# Designing a nanobody against a phage head-tail joining protein

The target is a phage head-tail joining protein domain-containing protein from Aureliella helgolandensis.

Target sequence: MPNAPALTLQKLLWRTLLKTRGVLVTYKATGFLIAELKVVFTRPGEDQVDMSDNFSLVSKQWDVLIDPATLVNPAGTPIEPELGHAITKIDGTVYRVQSGDGSRNCWRWSDGLQTWRRTHTVID

Starting nanobody, numbered sequentially along the chain: DVQLVESGGGLVQPGGSLRLSCAASGRTSSSDAMGWFRQAPGKAREFVVAITGSGFTLDAVSLEGRFTISRDNAKNTVYLQINSLRPEDTAVYYCASVPSGRSYLSDDPNYFDYWGQGTLVTVSS

Structure prediction before any mutation:
């Protein structure tokens, strides 16, 4: 179990990242939405370096870092990203949650301290 | 307290279009979320569409984009544009609102605090 100082430092680093890099979005789930959620967009961590970086497939894939405390249904129950969920920026750009096999492939923990949900998406 | 008054209902032919209005008065805010439900005779009240104060929308999947909500914050009014009307769209349409300060919007009628008296839409040949 990580000790309290390491977890506290990791939370401060994520808060700082959210403050400096955060983007306001709406998270749409089945039957409800979470308005004005602040998240961080990043590239998938295992991007390959290749000559096709100007093709839309690579540029359309984004990971979205979401604080699990904010990803709850209206009853306050935590939810996980699932196929069919969507994240929408204020400019109208839609990022659809994607999955490879119907298991937990839609997201993974951002780090070993399980700070944020790194949610896999593709621009619609 | 909030009062919601719907208008614009009436008799239309299949394939037609109709625009409903809902004017909010009383203790209202441009940050209030507002939405539309409908109720056909003998059926449960059904979610149609809702909009947050900032303009994000939640749509009923089964209605597949035939229903569009918009808002005019200066008039404290939301509109429901209904296109390609079908006989099964016959219902009383209700406006509903949720006070500002809530971070969620839901298709569950229990999450809406204020309701109008409804406006009847009849689609018949």
């Amino acid at each position: 179990m990580p000790n309290a100082p390491a977890l506290t430092l990791q939370k401060l680093l994520w808060r700082t990242l959210l403050k400096t890099r955060g983007v306001l979005v709406t998270y749409k789930a089945t039957g409800f939405l979470i308005a004005e959620l602040k998240v961080v967009f990043t590239r998938p961590g295992e991007d390959q370096v290749d000559m096709s970086d100007n093709f839309s497939l690579v540029s359309k894939q984004w990971d979205v870092l979401i604080d699990p405390a904010t990803l709850v249904n209206p009853a306050g129950t935590p939810i996980e990203p699932e196929l069919g969920h969507a994240i929408t920026k204020i400019d109208g750009t839609v990022y659809r949650v994607q999955s490879g096999d119907g298991s937990r492939n839609c997201w993974r923990w951002s780090d070993g301290l399980q700070t944020w949900r790194r949610t896999h998406t593709v621009i619609d | 307290d909030v009062q919601l008054v719907e208008s614009g209902g009436g008799l239309v032919q299949p394939g037609g279009s109709l625009r409903l209005s809902c004017a909010a008065s009383g203790r209202t805010s441009s940050s209030d979320a507002m939405g539309w439900f409908r109720q056909a005779p003998g059926k449960a009240r059904e979610f149609v569409v809702a909009i947050t104060g900032s303009g994000f929308t939640l749509d009923a999947v089964s209605l597949e984009g035939r229903f569009t909500i918009s808002r005019d914050n200066a008039k404290n009014t939301v509109y429901l544009q209904i296109n390609s009307l079908r006989p099964e769209d016959t219902a009383v349409y209700y406006c509903a609102s949720v006070p500002s300060g809530r971070s969620y919007l839901s298709d569950d009628p229990n999450y809406f605090d204020y309701w109008g008296q409804g406006t009847l839409v009849t689609v018949s040949s």

All structures and binding outcomes here are computed predictions, not measurements.

## 1. Position 106

Binder Ser106, in CDR3, grazes target Gly31, Phe32 and Pro74. What follows from replacing serine 106 with asparagine?

The variant ranks far lower than the starting design, which remains the template, the best design so far. No reliable binding pose emerges. Asparagine may be too large for this spot.

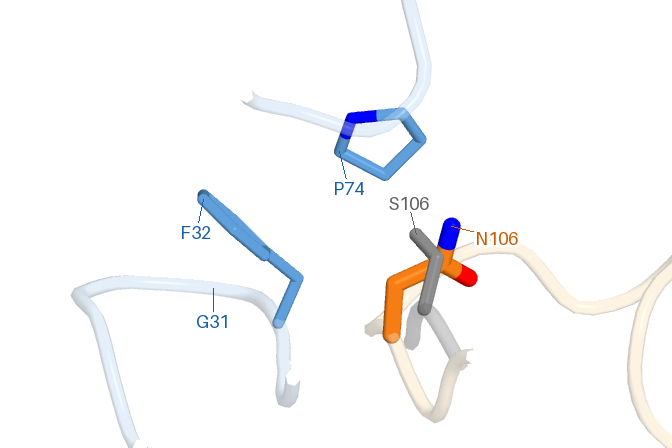
Serine 106 to asparagine near target Gly31, Phe32 and Pro74, with the old side chain gray, the new one orange and the target blue. Each close-up shows one of several predicted models, with close polar atoms joined by dashes; a bond that most other predictions lack is treated as absent in the text.

## 2. Positions 57, 104, 105 and 111

This variant changes threonine 57 to isoleucine, tyrosine 104 to serine, leucine 105 to arginine and tyrosine 111 to asparagine. Thr57's backbone hydrogen-bonds to target Lys28, and Leu105 packs against target Leu33 while their backbones pair. Tyr104 lies against target Ile34, Val72 and Pro74, and Tyr111 against Pro74. How does it fare?

The predicted loss is large, and the pose is uncertain. Putting polar residues against nonpolar surface is a plausible cause, though no single replacement can be blamed.

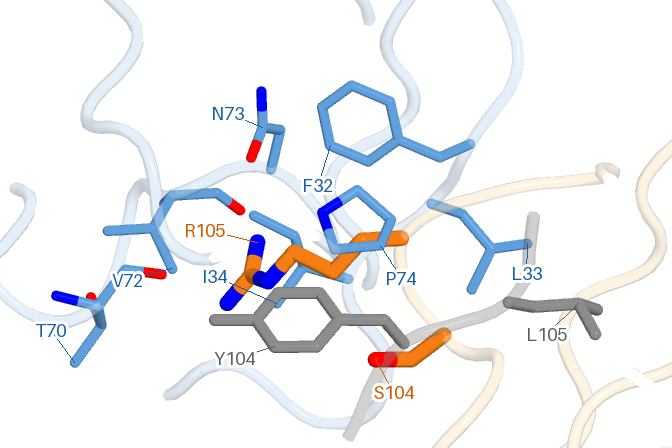
Tyrosine 104 to serine and leucine 105 to arginine, overlaid on the template's pose near target Leu33, Ile34 and Pro74.

## 3. Position 54

Binder Ser54, in CDR2, has no persistent target contact. What does serine 54 to alanine do?

The ranking is essentially unchanged, so the template stays. Ala54 also stays clear of the target, although binder Leu58 picks up target Lys28. The hydroxyl seems dispensable.

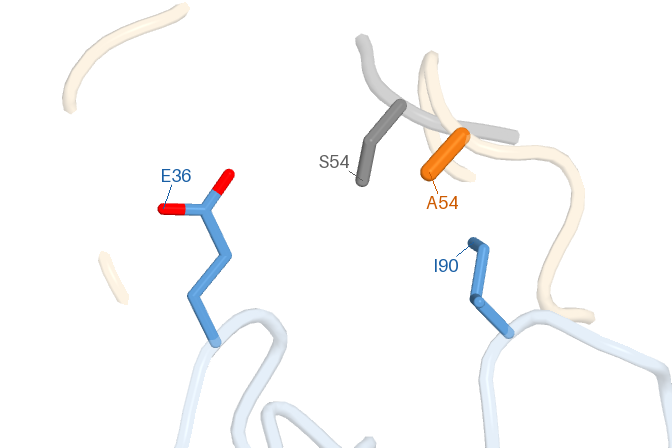
Serine 54 to alanine, with target Glu36 and Ile90.

## 4. Positions 105 and 107

Binder Leu105 and Asp107 rest against target Leu33 and Gly31 respectively, each with backbone-to-backbone hydrogen bonding. What about leucine 105 to tyrosine with aspartate 107 to tyrosine?

This is expected to be a weaker binder, and it has no dependable pose. Tyrosine can make the same backbone bonds, but the rings may obstruct the close approach they require.

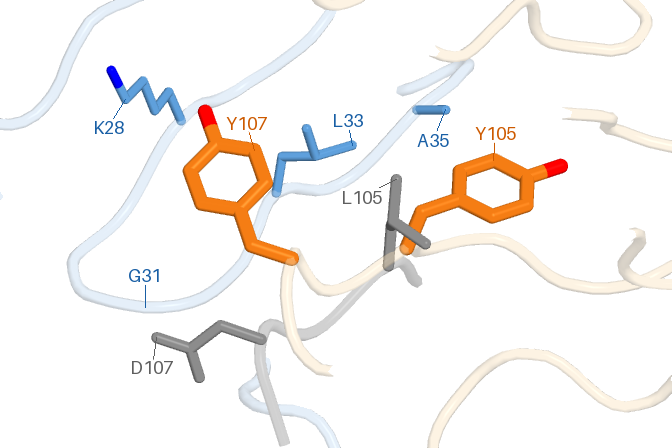
Leucine 105 and aspartate 107 to tyrosine, near target Gly31 and Leu33.

## 5. Positions 106 and 111

Binder Ser106 skims target Gly31, Phe32 and Pro74, and Tyr111 packs against Pro74. How do serine 106 to leucine and tyrosine 111 to histidine perform together?

They rank far lower, without a settled pose. Crowding at 106 would fit variant 1, but histidine might also cover the proline less well.

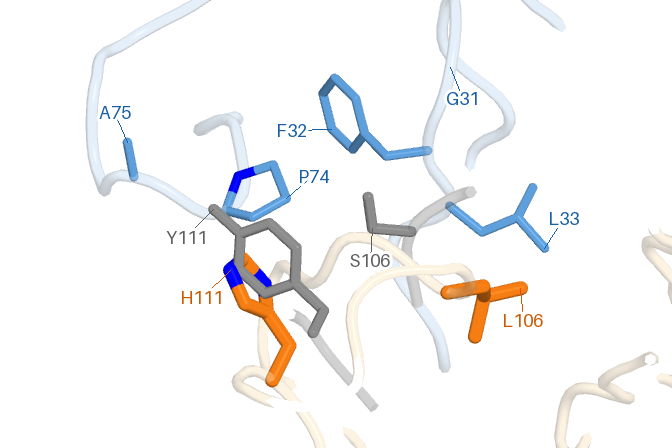
Serine 106 to leucine and tyrosine 111 to histidine, near target Phe32 and Pro74.

## 6. Positions 57, 58, 105 and 106

Here the replacements are threonine 57 to isoleucine, leucine 58 to isoleucine, leucine 105 to tyrosine and serine 106 to leucine. The old residues meet target Lys28 (57), Gly31 and Phe32 (58), Leu33 (105) and, lightly, Gly31, Phe32 and Pro74 (106). What is the effect?

The result is a predicted loss with no trustworthy pose. The cause cannot be isolated, but hydrophobic side chains are apparently not enough in themselves.

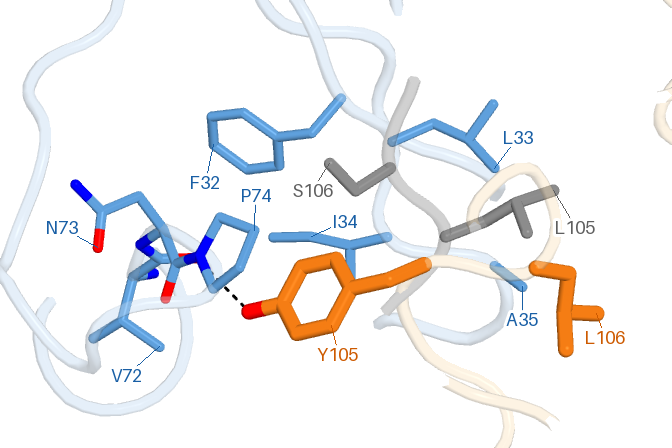
Leucine 105 to tyrosine and serine 106 to leucine, near target Phe32, Leu33 and Pro74.

## 7. Positions 54 and 105

Binder Ser54 lacks a steady partner, while Leu105 packs and pairs with target Leu33. Where do serine 54 to histidine and leucine 105 to methionine lead?

The variant ranks lower and cannot be placed confidently. Flexible methionine may fit less snugly than branched leucine, though the histidine could contribute.

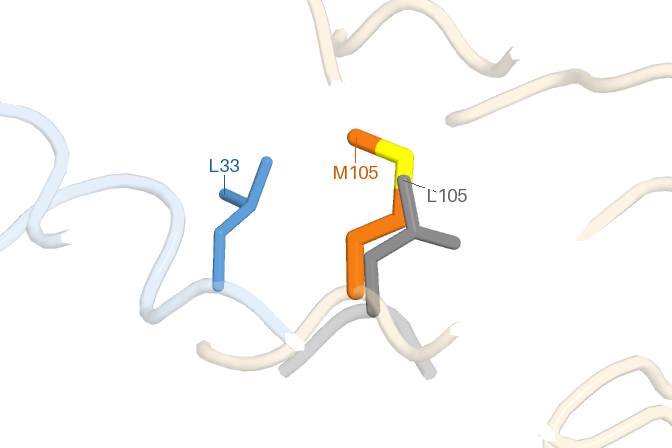
Leucine 105 to methionine, beside target Leu33.

## 8. Position 103

Binder Ser103 is hydrogen-bonded to target Ala35, backbone to backbone. What happens with serine 103 to arginine?

A large predicted gain makes this the new template. Arg103 keeps the backbone pairing, packs against target Ile34 and hydrogen-bonds to the backbone of target Thr70. Binder Tyr104 gains a bond to the backbone of target Asn73, while binder Phe56 loses target Ile90. Arginine probably helps through reach, combining a nonpolar stem with a hydrogen-bonding tip.

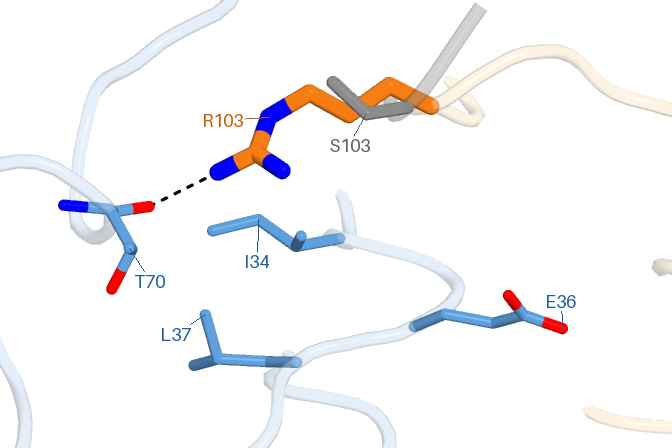
Serine 103 to arginine, with target Ile34 and Thr70.

## 9. Positions 52 and 56

In CDR2, Thr52 sits against target Leu33, and Phe56 against target Thr26 and Thr88. How does threonine 52 to leucine fare with phenylalanine 56 to proline?

The pair ranks higher and is carried forward. Leu52 only brushes target Leu33 and Ala35, and Pro56 settles against Leu33. Binder Leu58 loses target Gly31, and Arg103 loses target Ile34 and Thr70. These contacts do not explain the gain, although proline might usefully stiffen the loop.

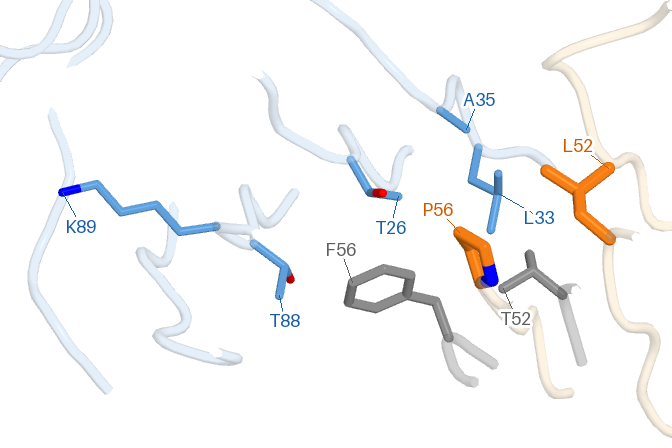
Threonine 52 to leucine and phenylalanine 56 to proline, near target Thr26, Leu33 and Thr88.

## 10. Position 54

Binder Ser54 now grazes target Glu36. What comes of serine 54 to aspartate?

There is no appreciable predicted change, and the template stands. Asp54 makes no lasting contact, while binder Tyr104 gains a hydrogen bond to the backbone of target Val72. Position 54 seems peripheral enough to tolerate a negative charge.

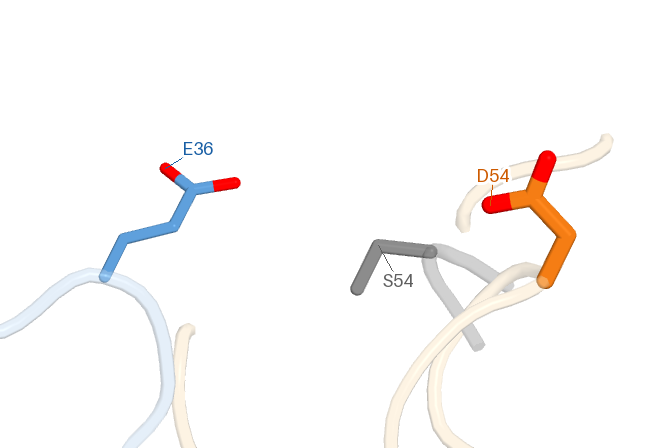
Serine 54 to aspartate, with target Glu36.

## 11. Positions 58 and 102

Binder Leu58 leans on target Phe32, and Arg102 has no steady contact. What about leucine 58 to proline with arginine 102 to methionine?

A much weaker binder is expected, with no convincing pose. Position 58 is the likelier cause, since proline shortens a contacting side chain and constrains the backbone.

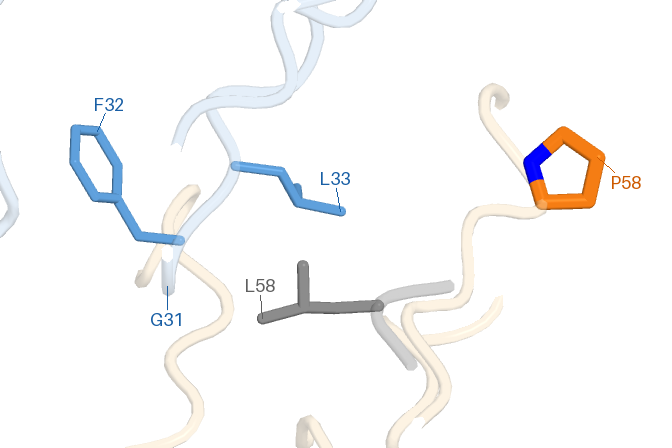
Leucine 58 to proline, overlaid on the template's pose near target Gly31, Phe32 and Leu33.

## 12. Position 57

Binder Thr57 hydrogen-bonds to target Lys28 through its backbone. How does threonine 57 to proline compare?

It ranks about level, leaving the template in place. The bond survives, presumably through the carbonyl, since proline has no backbone NH. Binder Pro56 shifts from target Leu33 to Thr88, Leu58 gains target Lys28 and Gly31, and Tyr104 stops packing against target Asn73.

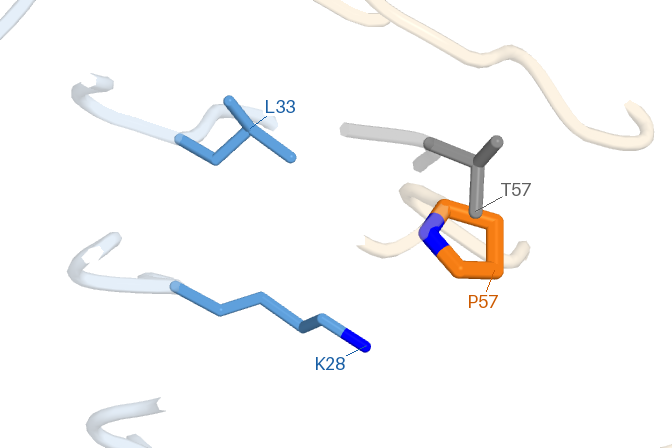
Threonine 57 to proline, with target Lys28 and Leu33.

## 13. Positions 56 and 105

Binder Pro56 and Leu105 both touch target Leu33, and Leu105 also pairs with its backbone. What results from proline 56 to alanine and leucine 105 to proline?

The variant ranks far lower, and its pose is unresolved. Proline at 105 cannot donate a backbone hydrogen bond and may break the pairing, though the alanine could also matter.

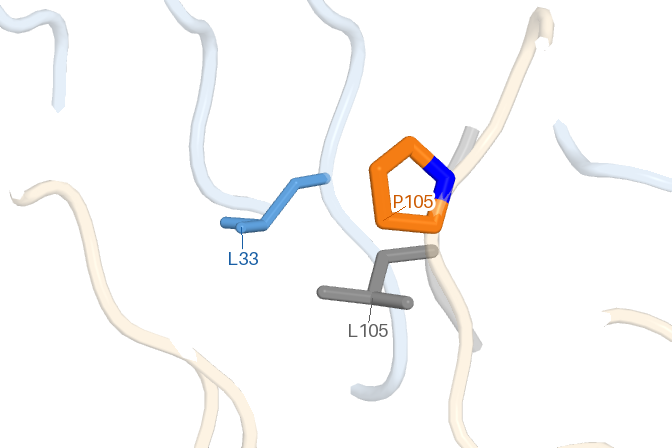
Leucine 105 to proline, beside target Leu33.

## 14. Positions 103 and 105

Binder Arg103 packs against and hydrogen-bonds with target Ala35, as Leu105 does with target Leu33. What do arginine 103 to alanine and leucine 105 to tryptophan bring?

They bring a large predicted loss and no reliable pose. Removing arginine probably forfeits the benefit seen in variant 8, and tryptophan may fit poorly against Leu33.

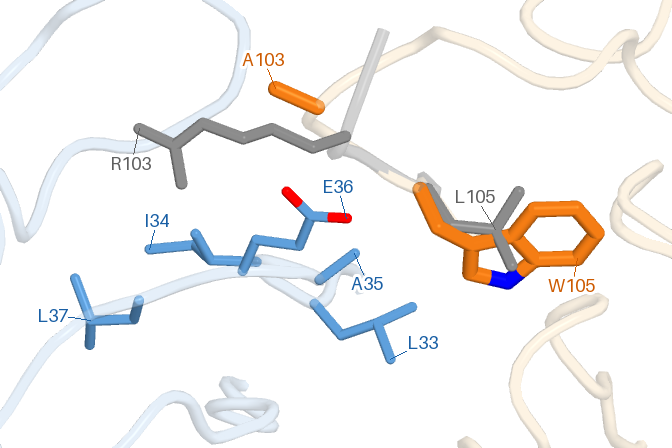
Arginine 103 to alanine and leucine 105 to tryptophan, near target Leu33, Ile34 and Ala35.

## 15. Positions 54, 57, 102 and 104

This variant combines serine 54 to aspartate, threonine 57 to proline, arginine 102 to alanine and tyrosine 104 to isoleucine. Ser54 grazes target Glu36, Thr57 bonds to target Lys28, Arg102 has no steady partner, and Tyr104 covers target Ile34, Val72, Asn73 and Pro74. How does it rank?

It is expected to be a stronger binder and becomes the template. Ile104 packs against target Phe32, Ile34 and Pro74, Pro57 keeps the Lys28 bond, and Asp54 and Ala102 make no steady contact. Binder Leu52 firms up against target Ala35, Pro56 trades target Leu33 for Thr88, and Leu58 regains target Gly31.

The replacements at 54 and 57 are each neutral alone, which points toward 102, 104 or the combination. Isoleucine plausibly suits this nonpolar patch, but it is never tested alone.

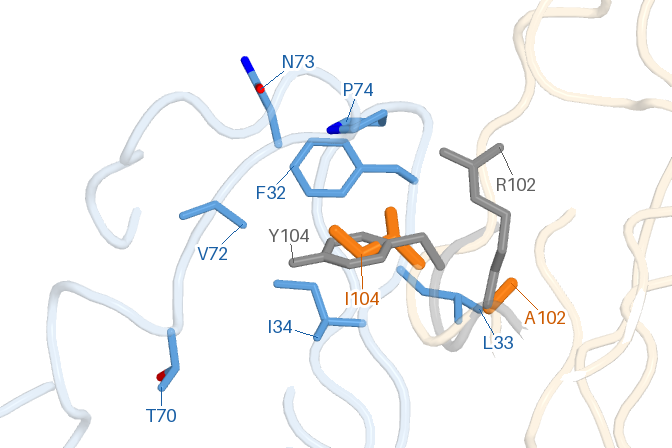
Tyrosine 104 to isoleucine and arginine 102 to alanine, with target Phe32, Ile34 and Pro74.

## 16. Positions 106 and 111

Binder Ser106 and Tyr111 now both pack against target Pro74. What do serine 106 to leucine and tyrosine 111 to histidine do in this template?

As in variant 5, the predicted loss is large and the pose uncertain. The changes made elsewhere do not appear to accommodate this pair.

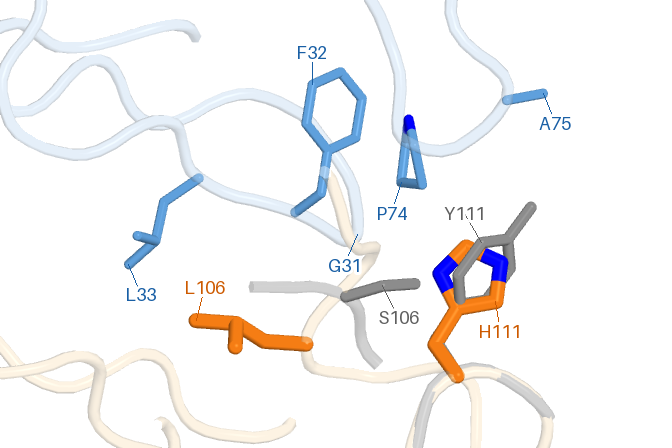
Serine 106 to leucine and tyrosine 111 to histidine, overlaid on the template's pose near target Phe32 and Pro74.

## 17. Position 58

Binder Leu58 spans target Lys28, Gly31, Phe32 and Leu33. What is the effect of leucine 58 to valine?

The variant ranks far lower. Val58 reaches only Leu33, and binder Pro56 loses target Thr88. Leucine's length and shape seem to matter, consistent with the losses in variants carrying isoleucine or proline here.

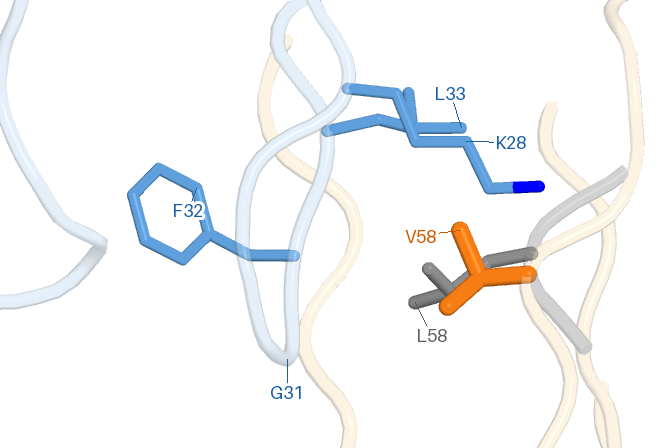
Leucine 58 to valine, with target Lys28, Gly31, Phe32 and Leu33.

## 18. Positions 104 and 106

Binder Ile104 contacts target Phe32, Ile34 and Pro74, and Ser106 contacts Pro74. How does isoleucine 104 to alanine fare with serine 106 to leucine?

Predicted binding is much weaker, with no credible pose. Alanine may leave the nonpolar patch uncovered, and leucine may crowd position 106.

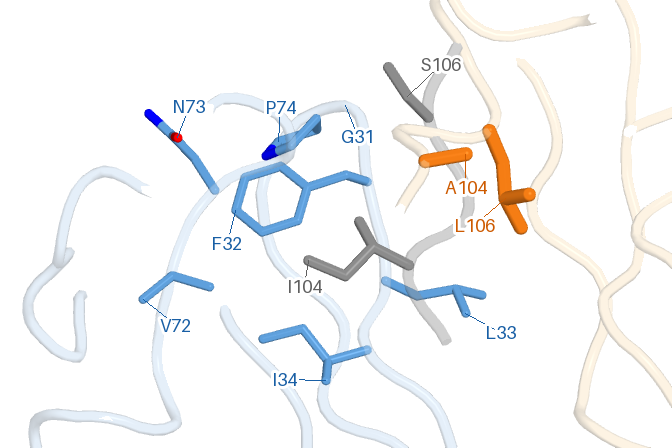
Isoleucine 104 to alanine and serine 106 to leucine, overlaid on the template's pose near target Phe32, Ile34 and Pro74.

## What the predictions favor

Variant 15 is the best design, ranking far higher than the start with a confidently predicted interface. Its new residues are Leu52, Asp54, Pro56, Pro57, Ala102, Arg103 and Ile104.

Final sequence: DVQLVESGGGLVQPGGSLRLSCAASGRTSSSDAMGWFRQAPGKAREFVVAILGDGPPLDAVSLEGRFTISRDNAKNTVYLQINSLRPEDTAVYYCASVPSGARILSDDPNYFDYWGQGTLVTVSS

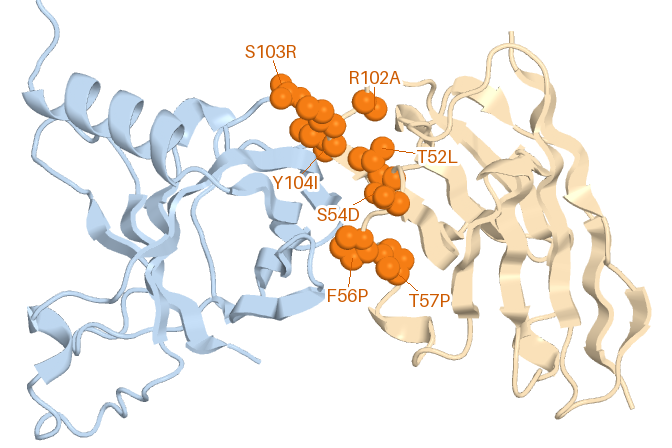
The final complex, with the target pale blue, the binder pale orange and side chains that differ from the start as orange spheres.

The predictions favor backbone pairing of binder 103, 105 and 107 with target Ala35, Leu33 and Gly31, supported by nonpolar packing. Arginine at 103 and leucine at 58 have the clearest support from single replacements. The best design also places Ile104 against target Phe32, Ile34 and Pro74, with small Ser106 and aromatic Tyr111 against Pro74. In CDR2, Leu52 meets target Leu33 and Ala35, Pro56 meets target Thr26 and Thr88, and Pro57's backbone bonds to target Lys28. Position 54 tolerates alanine or aspartate.

The predictions argue against shortening Leu58 or enlarging Ser106. They also disfavor small residues at 104 and replacements of Leu105, Asp107 or Tyr111, although that evidence comes only from variants with several changes.